Q: What is the target, and where is its site?

A: It is a protein from Aurantimonadaceae annotated as cytochrome-c oxidase, possibly just one domain of it. The site is a mostly helical surface formed by separate stretches of the chain.

Q: Here is the target: MLAPIGSASAHSSDAPIDELMAEREPAFEHSDGRLAPPLNGTAADGSTVRLDGLQDKILVVSFAPAVCGSPCIAQQALLRAVQEGVNITSMRDRVTFLTVGVASVADLDRSNWLPVTVGDGAAKAAASFAALSARTTYAPMIHVIDRGGRHAAIFHGAEFARTNLIVYINALTNTPPPESGWLDSILRAFQ

And the starting design, a 65-residue minibinder: MESEKKFVEYLMKNFKFDDEFLYFVMKDLYEEFKKTSPDASPEEYKEFEKILKDYEKYLEKKKKK

Predicted starting complex, target first:
Amino acid sequence: MLAPIGSASAHSSDAPIDELMAEREPAFEHSDGRLAPPLNGTAADGSTVRLDGLQDKILVVSFAPAVCGSPCIAQQALLRAVQEGVNITSMRDRVTFLTVGVASVADLDRSNWLPVTVGDGAAKAAASFAALSARTTYAPMIHVIDRGGRHAAIFHGAEFARTNLIVYINALTNTPPPESGWLDSILRAFQ
Amino acid sequence: MESEKKFVEYLMKNFKFDDEFLYFVMKDLYEEFKKTSPDASPEEYKEFEKILKDYEKYLEKKKKK
């Protein structure tokens, strides 16, 4: 018998998306919902982009410095295919893609994709985000940030099926938004 | 095979997708089914194709006035 009493109590039909995706997608890495590191930069039109000013959105953040080369180019192409699926649905208004560095996709939809320049702090920002991963690989990372600035997950590399990321994003839109991140930041400051 | 079935069950149980999203996802799943289940019976392929075709017709009806 392979189904002990403890397994029966789990009721796998109610498993959260994080457990399902961890079984399904090797590129997926669940995160513990810590506040995402700060990210401050400049959009192409010169306006300021602050991550903490986008807490009403689900954010899909990637780092694509020019020195990265082919792996980041491939990842940006995959993200465009992900954006295509997101933007034909009602999720379009609730999801924003951010690329720090070179968004090497000619046909990206700028209505919800922001290429962002982070000057001298770009390497530090990338390192702060990468430190959220428990993996030691050097594949480029896609950071999925829930509303409230909560870091929900990482998708590694560029060889996973676009559907897995699209469905993960949708699952986040189907749950209530978490509490605002500013309160948690205040509480952490007193630690 | 089992992970694909669990994924489809998750999608059907948590159906709060808009119509175009569900159709888009089902098409991607059919392409994945073809890759991961090359030995599937003709009946299984026909069933999946029928679901897609029926949903495509449903969407076309919704777009017409």
């Amino acid at each position: 018998m392979l189904a002990p009493i403890g397994s029966a109590s789990a009721h796998s039909s109610d498993a959260p998306i994080d457990e399902l995706m961890a079984e399904r997608e090797p590129a997926f890495e669940h995160s513990d919902g810590r506040l995402a590191p700060p990210l401050n930069g400049t959009a192409a039109d010169g306006s300021t982009v602050r991550l903490d000013g986008l807490q009403d959105k689900i954010l899909v953040v990637s780092f694509a410095p020019a020195v990265c080369g082919s792996p980041c180019i491939a990842q940006q192409a995959l993200l465009r295919a992900v954006q295509e699926g997101v933007n034909i649905t009602s999720m379009r208004d609730r999801v924003t893609f951010l690329t720090v560095g070179v968004a090497s996709v000619a046909d990206l939809d700028r209505s919800n994709w922001l290429p962002v320049t982070v000057g001298d702090g770009a390497a530090k920002a990338a390192a702060s985000f990468a430190a959220l991963s428990a993996r030691t690989t050097y594949a480029p990372m896609i950071h999925v940030i829930d509303r409230g600035g909560r870091h929900a997950a990482i998708f590694h590399g560029a060889e996973f099926a676009r559907t897995n990321l699209i469905v993960y994003i949708n699952a986040l839109t189907n749950t209530p938004p978490p509490e605002s991140g500013w309160l948690d930041s205040i509480l952490r400051a007193f630690q | 095979m089992e992970s694909e079935k669990k994924f489809v069950e998750y999608l059907m149980k948590n159906f709060k997708f808009d119509d175009e999203f569900l159709y888009f996802v089902m098409k991607d799943l059919y392409e994945e089914f073809k890759k991961t289940s090359p030995d599937a019976s003709p009946e299984e392929y026909k069933e999946f194709e029928k679901i897609l075709k029926d949903y495509e017709k449903y969407l076309e009806k919704k777009k017409k006035k």

How much of what follows is measured?

A: Nothing: every structure, and every gain, loss or tie in binding, is a computational estimate. Each mutant is compared with the parent, the best design so far.

Q: Can I order E4->L/F7->T/K13->Y/E20->Y without worrying about losing binding?

A: No, predicted binding drops. These mutations remove three charges and an aromatic ring from the binder's first two helices. Neither the start nor the mutant docks reliably, so contacts cannot explain the drop.

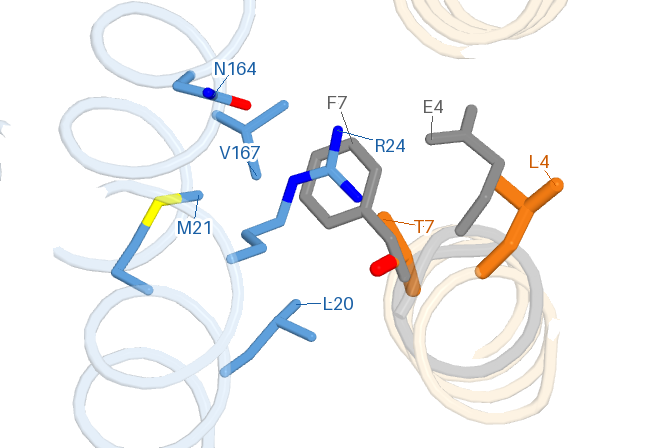
F7->T and E4->L near target L20, R24 and V167, with old side chains gray, new ones orange and target residues blue. The close-ups each come from a single predicted structure, whose polar contacts are dashed; the discussion ignores those that don't recur across predictions.

Q: Before I put F7->Y/Y10->F/F21->I/D28->Q on the order sheet, does it hurt binding?

A: Yes, predicted binding suffers. Two rings trade a hydroxyl in helix 1, while helix 2 loses a ring and a charge. The placement stays uncertain.

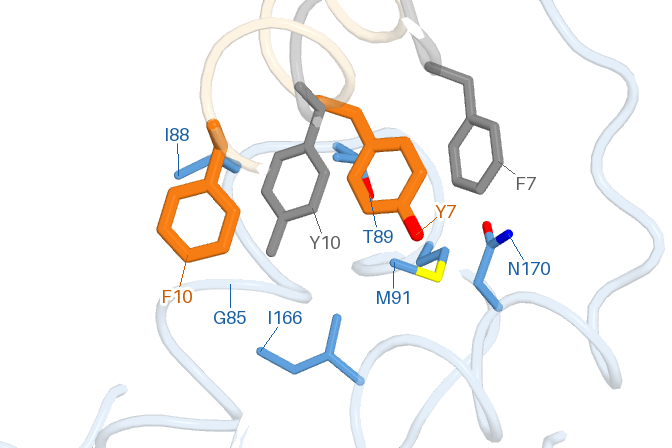
F7->Y and Y10->F, with the old binder overlaid on the new pose, near target I88, T89 and I166.

Q: Is F7->H/E20->R/D28->N likely to be harmful?

A: Yes, likely harmful. Position 7 becomes more polar and helix 2 more positive, but no dependable interface emerges.

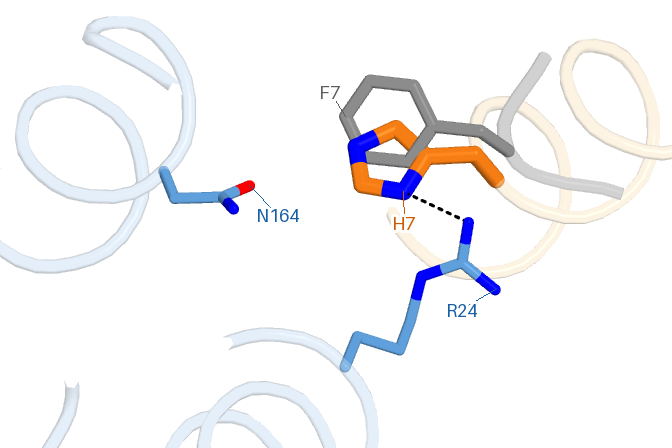
F7->H, with the old binder overlaid on the new pose, near target R24 and N164.

Q: Following E4->R/F7->G/F17->H/D18->Y, how does the binder compare with the parent?

A: It is predicted to bind worse. Glycine tends to loosen helices, and both helix 1 and the following loop lose a phenylalanine. Without a trustworthy pose, these remain possible causes only.

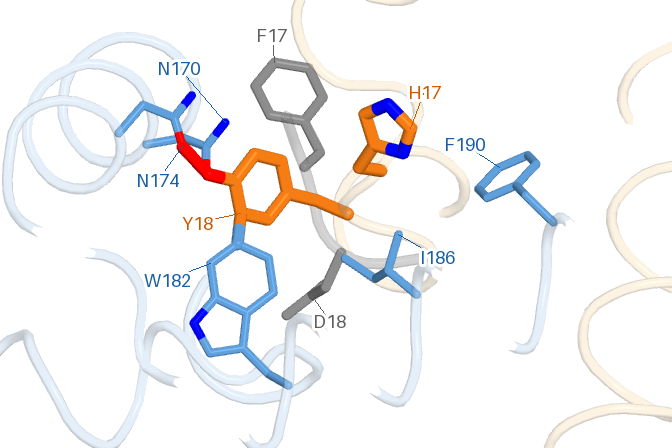
D18->Y and F17->H, with the old binder overlaid on the new pose, near target N170, N174 and W182.

Q: Can I safely order E4->K/F7->N/K16->L/D28->S?

A: No, binding likely drops. Helix 1 again loses its phenylalanine, and the loop gains a leucine, with no settled contacts to interpret.

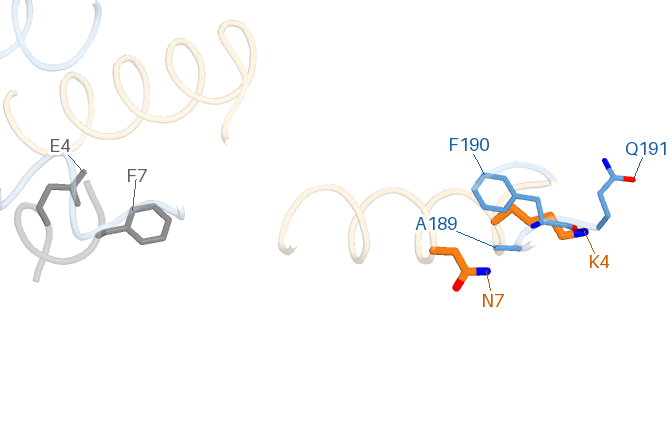
F7->N and E4->K, with the old binder overlaid on the new pose, near target A189, F190 and Q191.

Q: Before I order K6->L/L11->A/E20->K/F24->N, does it hurt binding?

A: Yes, in the predictions it does. Binder positions 11 and 24 give up hydrophobic bulk, though the docking is too uncertain to blame either.

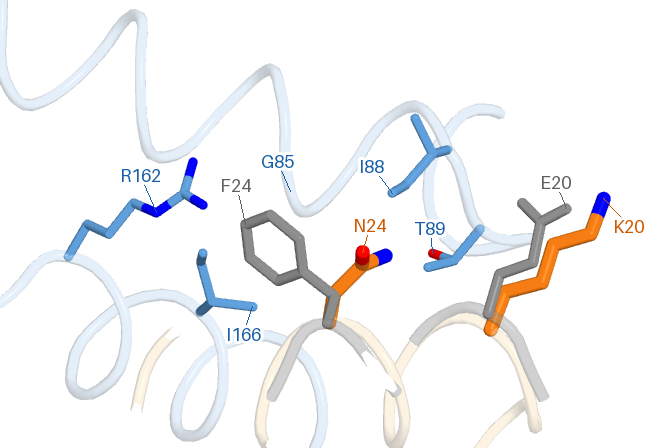
F24->N and E20->K near target G85, I88 and I166.

Q: Is E4->K/F7->V/E20->D likely to be harmful?

A: Yes, likely harmful, and the pose is still unresolved. Every mutant replacing F7 so far ranks lower, but always with other mutations aboard.

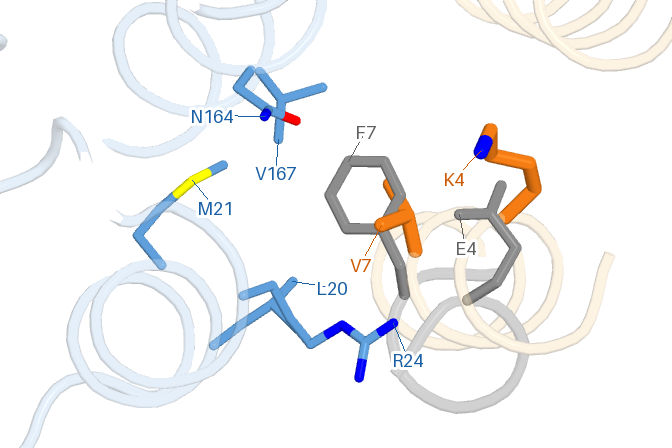
F7->V and E4->K near target L20, R24 and V167.

Q: With E20->D alone, how does the binder compare?

A: It is predicted to bind comparably. Shortening this helix 2 acid leaves the docking undecided. That suggests the previous loss comes from E4->K, F7->V or both.

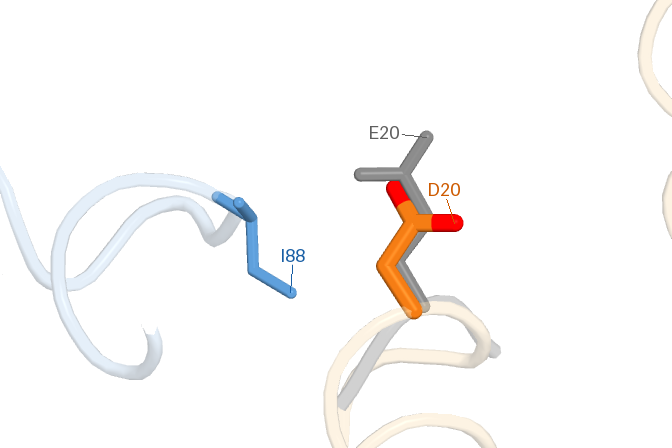
E20->D, with the old binder overlaid on the new pose, near target I88.

Q: Can I order K16->N without losing binding?

A: Yes, predicted binding improves greatly, and this becomes the parent. The binder now takes a definite position. Its F7 lies against target L20, M21, R24 and V167, its F21 against T89, I166, V167 and N170, and its F24 against G85, I88 and I166.

N16 itself only grazes target N174, too little to explain the gain. Asparagine readily adopts turn conformations, so it may shape the loop that sets the two helices in place.

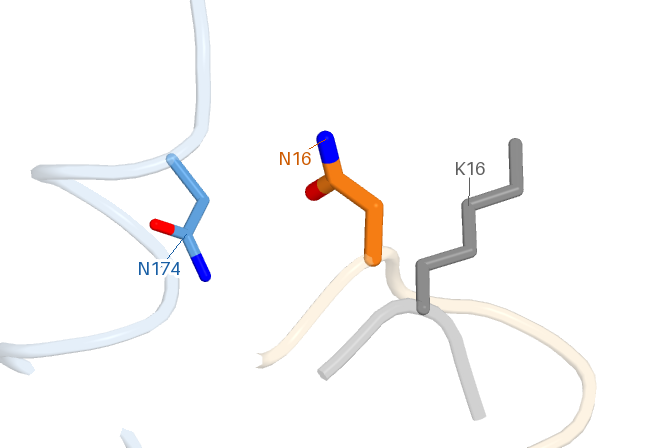
K16->N, with the old binder overlaid on the new pose, near target N174.

Q: Before I order E4->D/Y23->L/F24->L/S37->N, does it hurt binding?

A: Yes, predicted binding suffers badly, and the defined pose disappears. In the parent, E4 forms a salt bridge with target R24 and F24 covers the patch around I88, while Y23 and S37 make no lasting contact. The mutant shortens both contacting side chains, but no single mutation can be blamed.

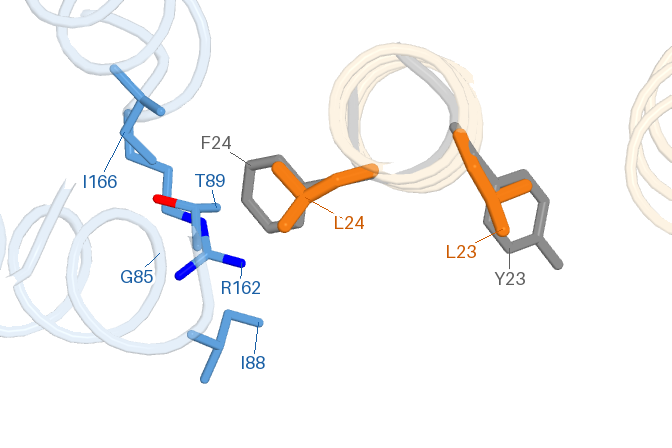
F24->L and Y23->L, overlaid on the parent's pose, near target G85, I88 and I166.

Q: Is F7->Y/F21->Q/F24->Y likely to be harmful?

A: Yes, likely very harmful, with no reliable docking left. All three phenylalanines rest on largely nonpolar target surface. Burying hydroxyls or an amide there without hydrogen-bond partners would be costly, which may explain the combined loss.

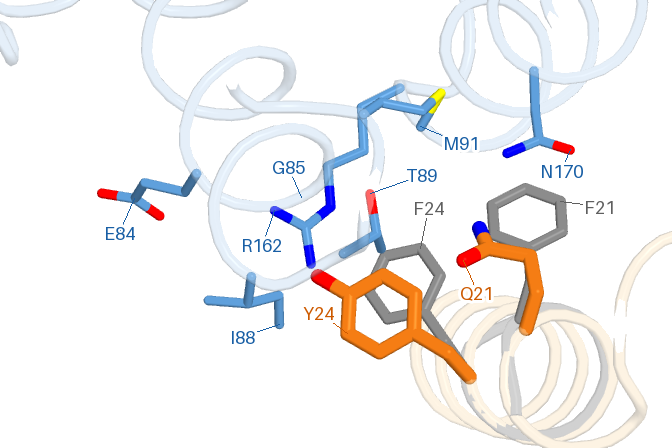
F21->Q and F24->Y, overlaid on the parent's pose, near target I88, T89 and N170.

Q: Following Y10->K/L22->I/F24->L, how does the binder compare?

A: It is predicted to bind better and becomes the parent. In helix 1, Y10 leans on target L20, whereas K10 forms a salt bridge with E23. L24 keeps only I88 of the phenylalanine's partners, and position 22 stays off the interface.

The backbone of binder N16 gains a hydrogen bond to N174, while the E4–R24, F21–T89 and L29–T163 contacts lapse. The new charge pair may help, though it is not tested alone. F24->L is evidently tolerable in this company.

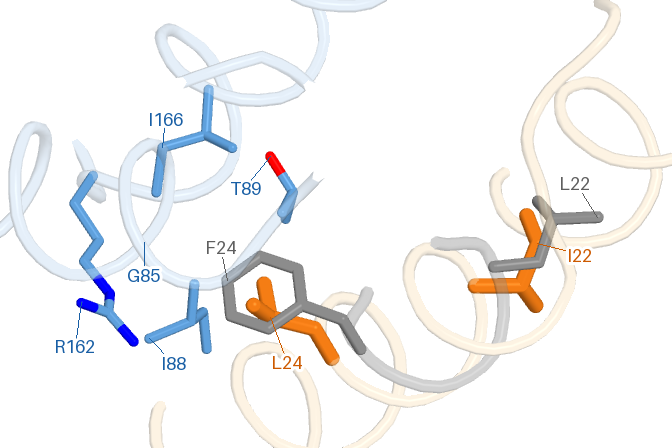
F24->L and L22->I near target G85, I88 and I166.

Q: Can I safely order D28->S/E47->M/K57->E?

A: No, predicted binding falls sharply and the pose becomes uncertain. The parent's D28 pairs with target R162 and both touches and hydrogen-bonds to T163. Serine is uncharged and shorter, so it may leave that spot unfilled. E47 and K57 have no steady target partners, but changing them could disturb helix 3.

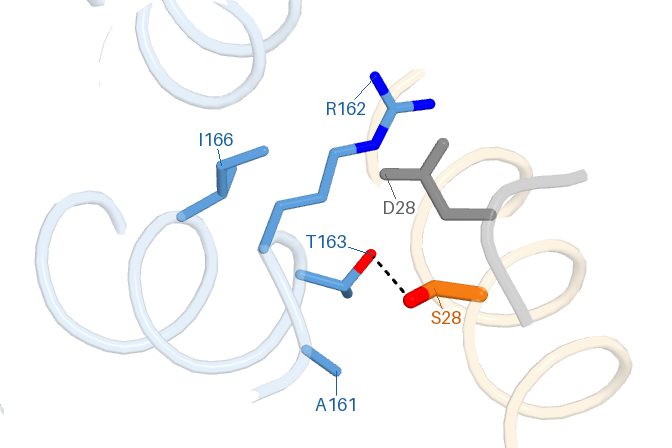
D28->S near target R162, T163 and I166.

Q: Before I order N16->S, does it hurt binding?

A: Yes, predicted binding suffers. The backbone hydrogen bond to target N174 gives way to bonds with T175 and contacts extending to P176 and P177. The binder shifts: its V8 and I51 meet target F190 and its Y55 meets I186, but its F17 leaves V167. These new contacts apparently do not make up for the original seating.

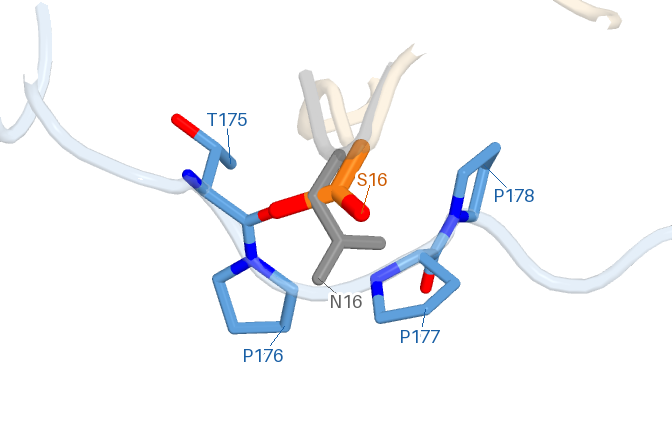
N16->S, with the old binder overlaid on the new pose, near target T175, P176 and P177.

Q: Is E4->D/M12->K/D28->L/I51->M likely to be harmful?

A: No, likely beneficial, and it becomes the parent. D4 restores the salt bridge to target R24. L28 gives up aspartate's polar bonds to R162 and T163 but still rests against T163. Binder V25 now reaches V167, and L29 regains T163. Positions 12 and 51 stay out of contact.

The credit cannot be divided, but the R162 salt bridge is dispensable here. Leucine may supply packing that serine cannot.

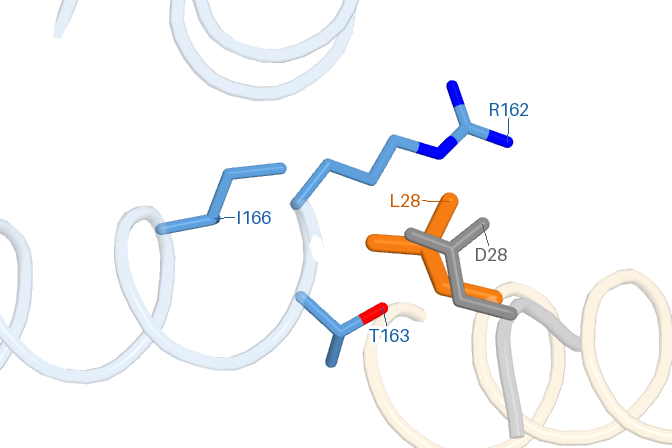
D28->L near target R162, T163 and I166.

Q: Following F17->Y, how does the binder compare?

A: It is predicted to bind worse, so the parent stays. The loop's F17 nestles against target V167, N170 and A171. Tyrosine hydrogen-bonds to the V167 backbone but keeps only the A171 packing, and binder N16 loses its bond to N174. The hydroxyl seems to cost more in fit than it earns.

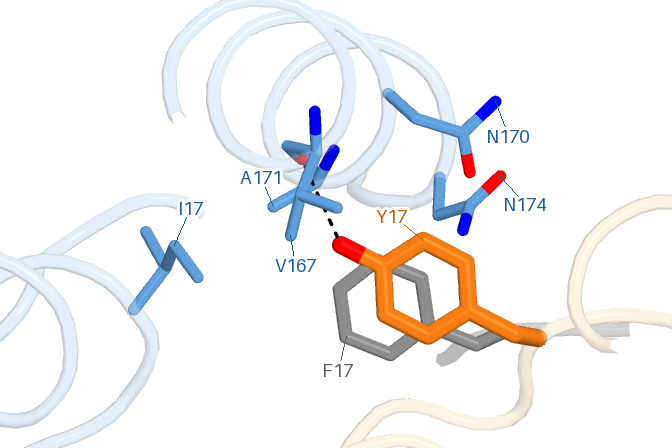
F17->Y near target V167, N170, A171 and N174.

Q: Which design comes out best?

A: The one carrying E4->D/Y10->K/M12->K/K16->N/L22->I/F24->L/D28->L/I51->M. It is predicted to bind far better than the start, with a confidently modelled interface.

Its sequence is: MESDKKFVEKLKKNFNFDDEFIYLVMKLLYEEFKKTSPDASPEEYKEFEKMLKDYEKYLEKKKKK

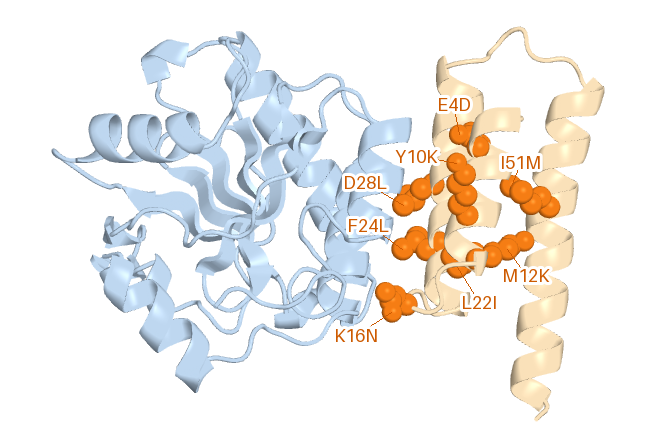
The final complex, with the target pale blue, the binder pale orange and side chains that differ from the start as orange spheres.

Q: What does this target want from a binder?

A: The predictions favor a hydrophobic face centered on target V167, which binder F7, L11, F17, F21 and V25 all touch. Binder L24 extends that face to I88, and L28 and L29 extend it to T163. At the edge, they favor an acid at binder position 4 for target R24, and a lysine at 10 that pairs with E23 while touching L20. Asparagine at 16, its backbone bonded to target N174, is preferred over lysine or serine and has the clearest individual support.

They disfavor tyrosine at 17 and, on evidence from combined mutations only, polar replacements at 7, 21 and 24 or serine at 28. An extra hydrogen bond appears to be a poor trade when it unseats the hydrophobic face.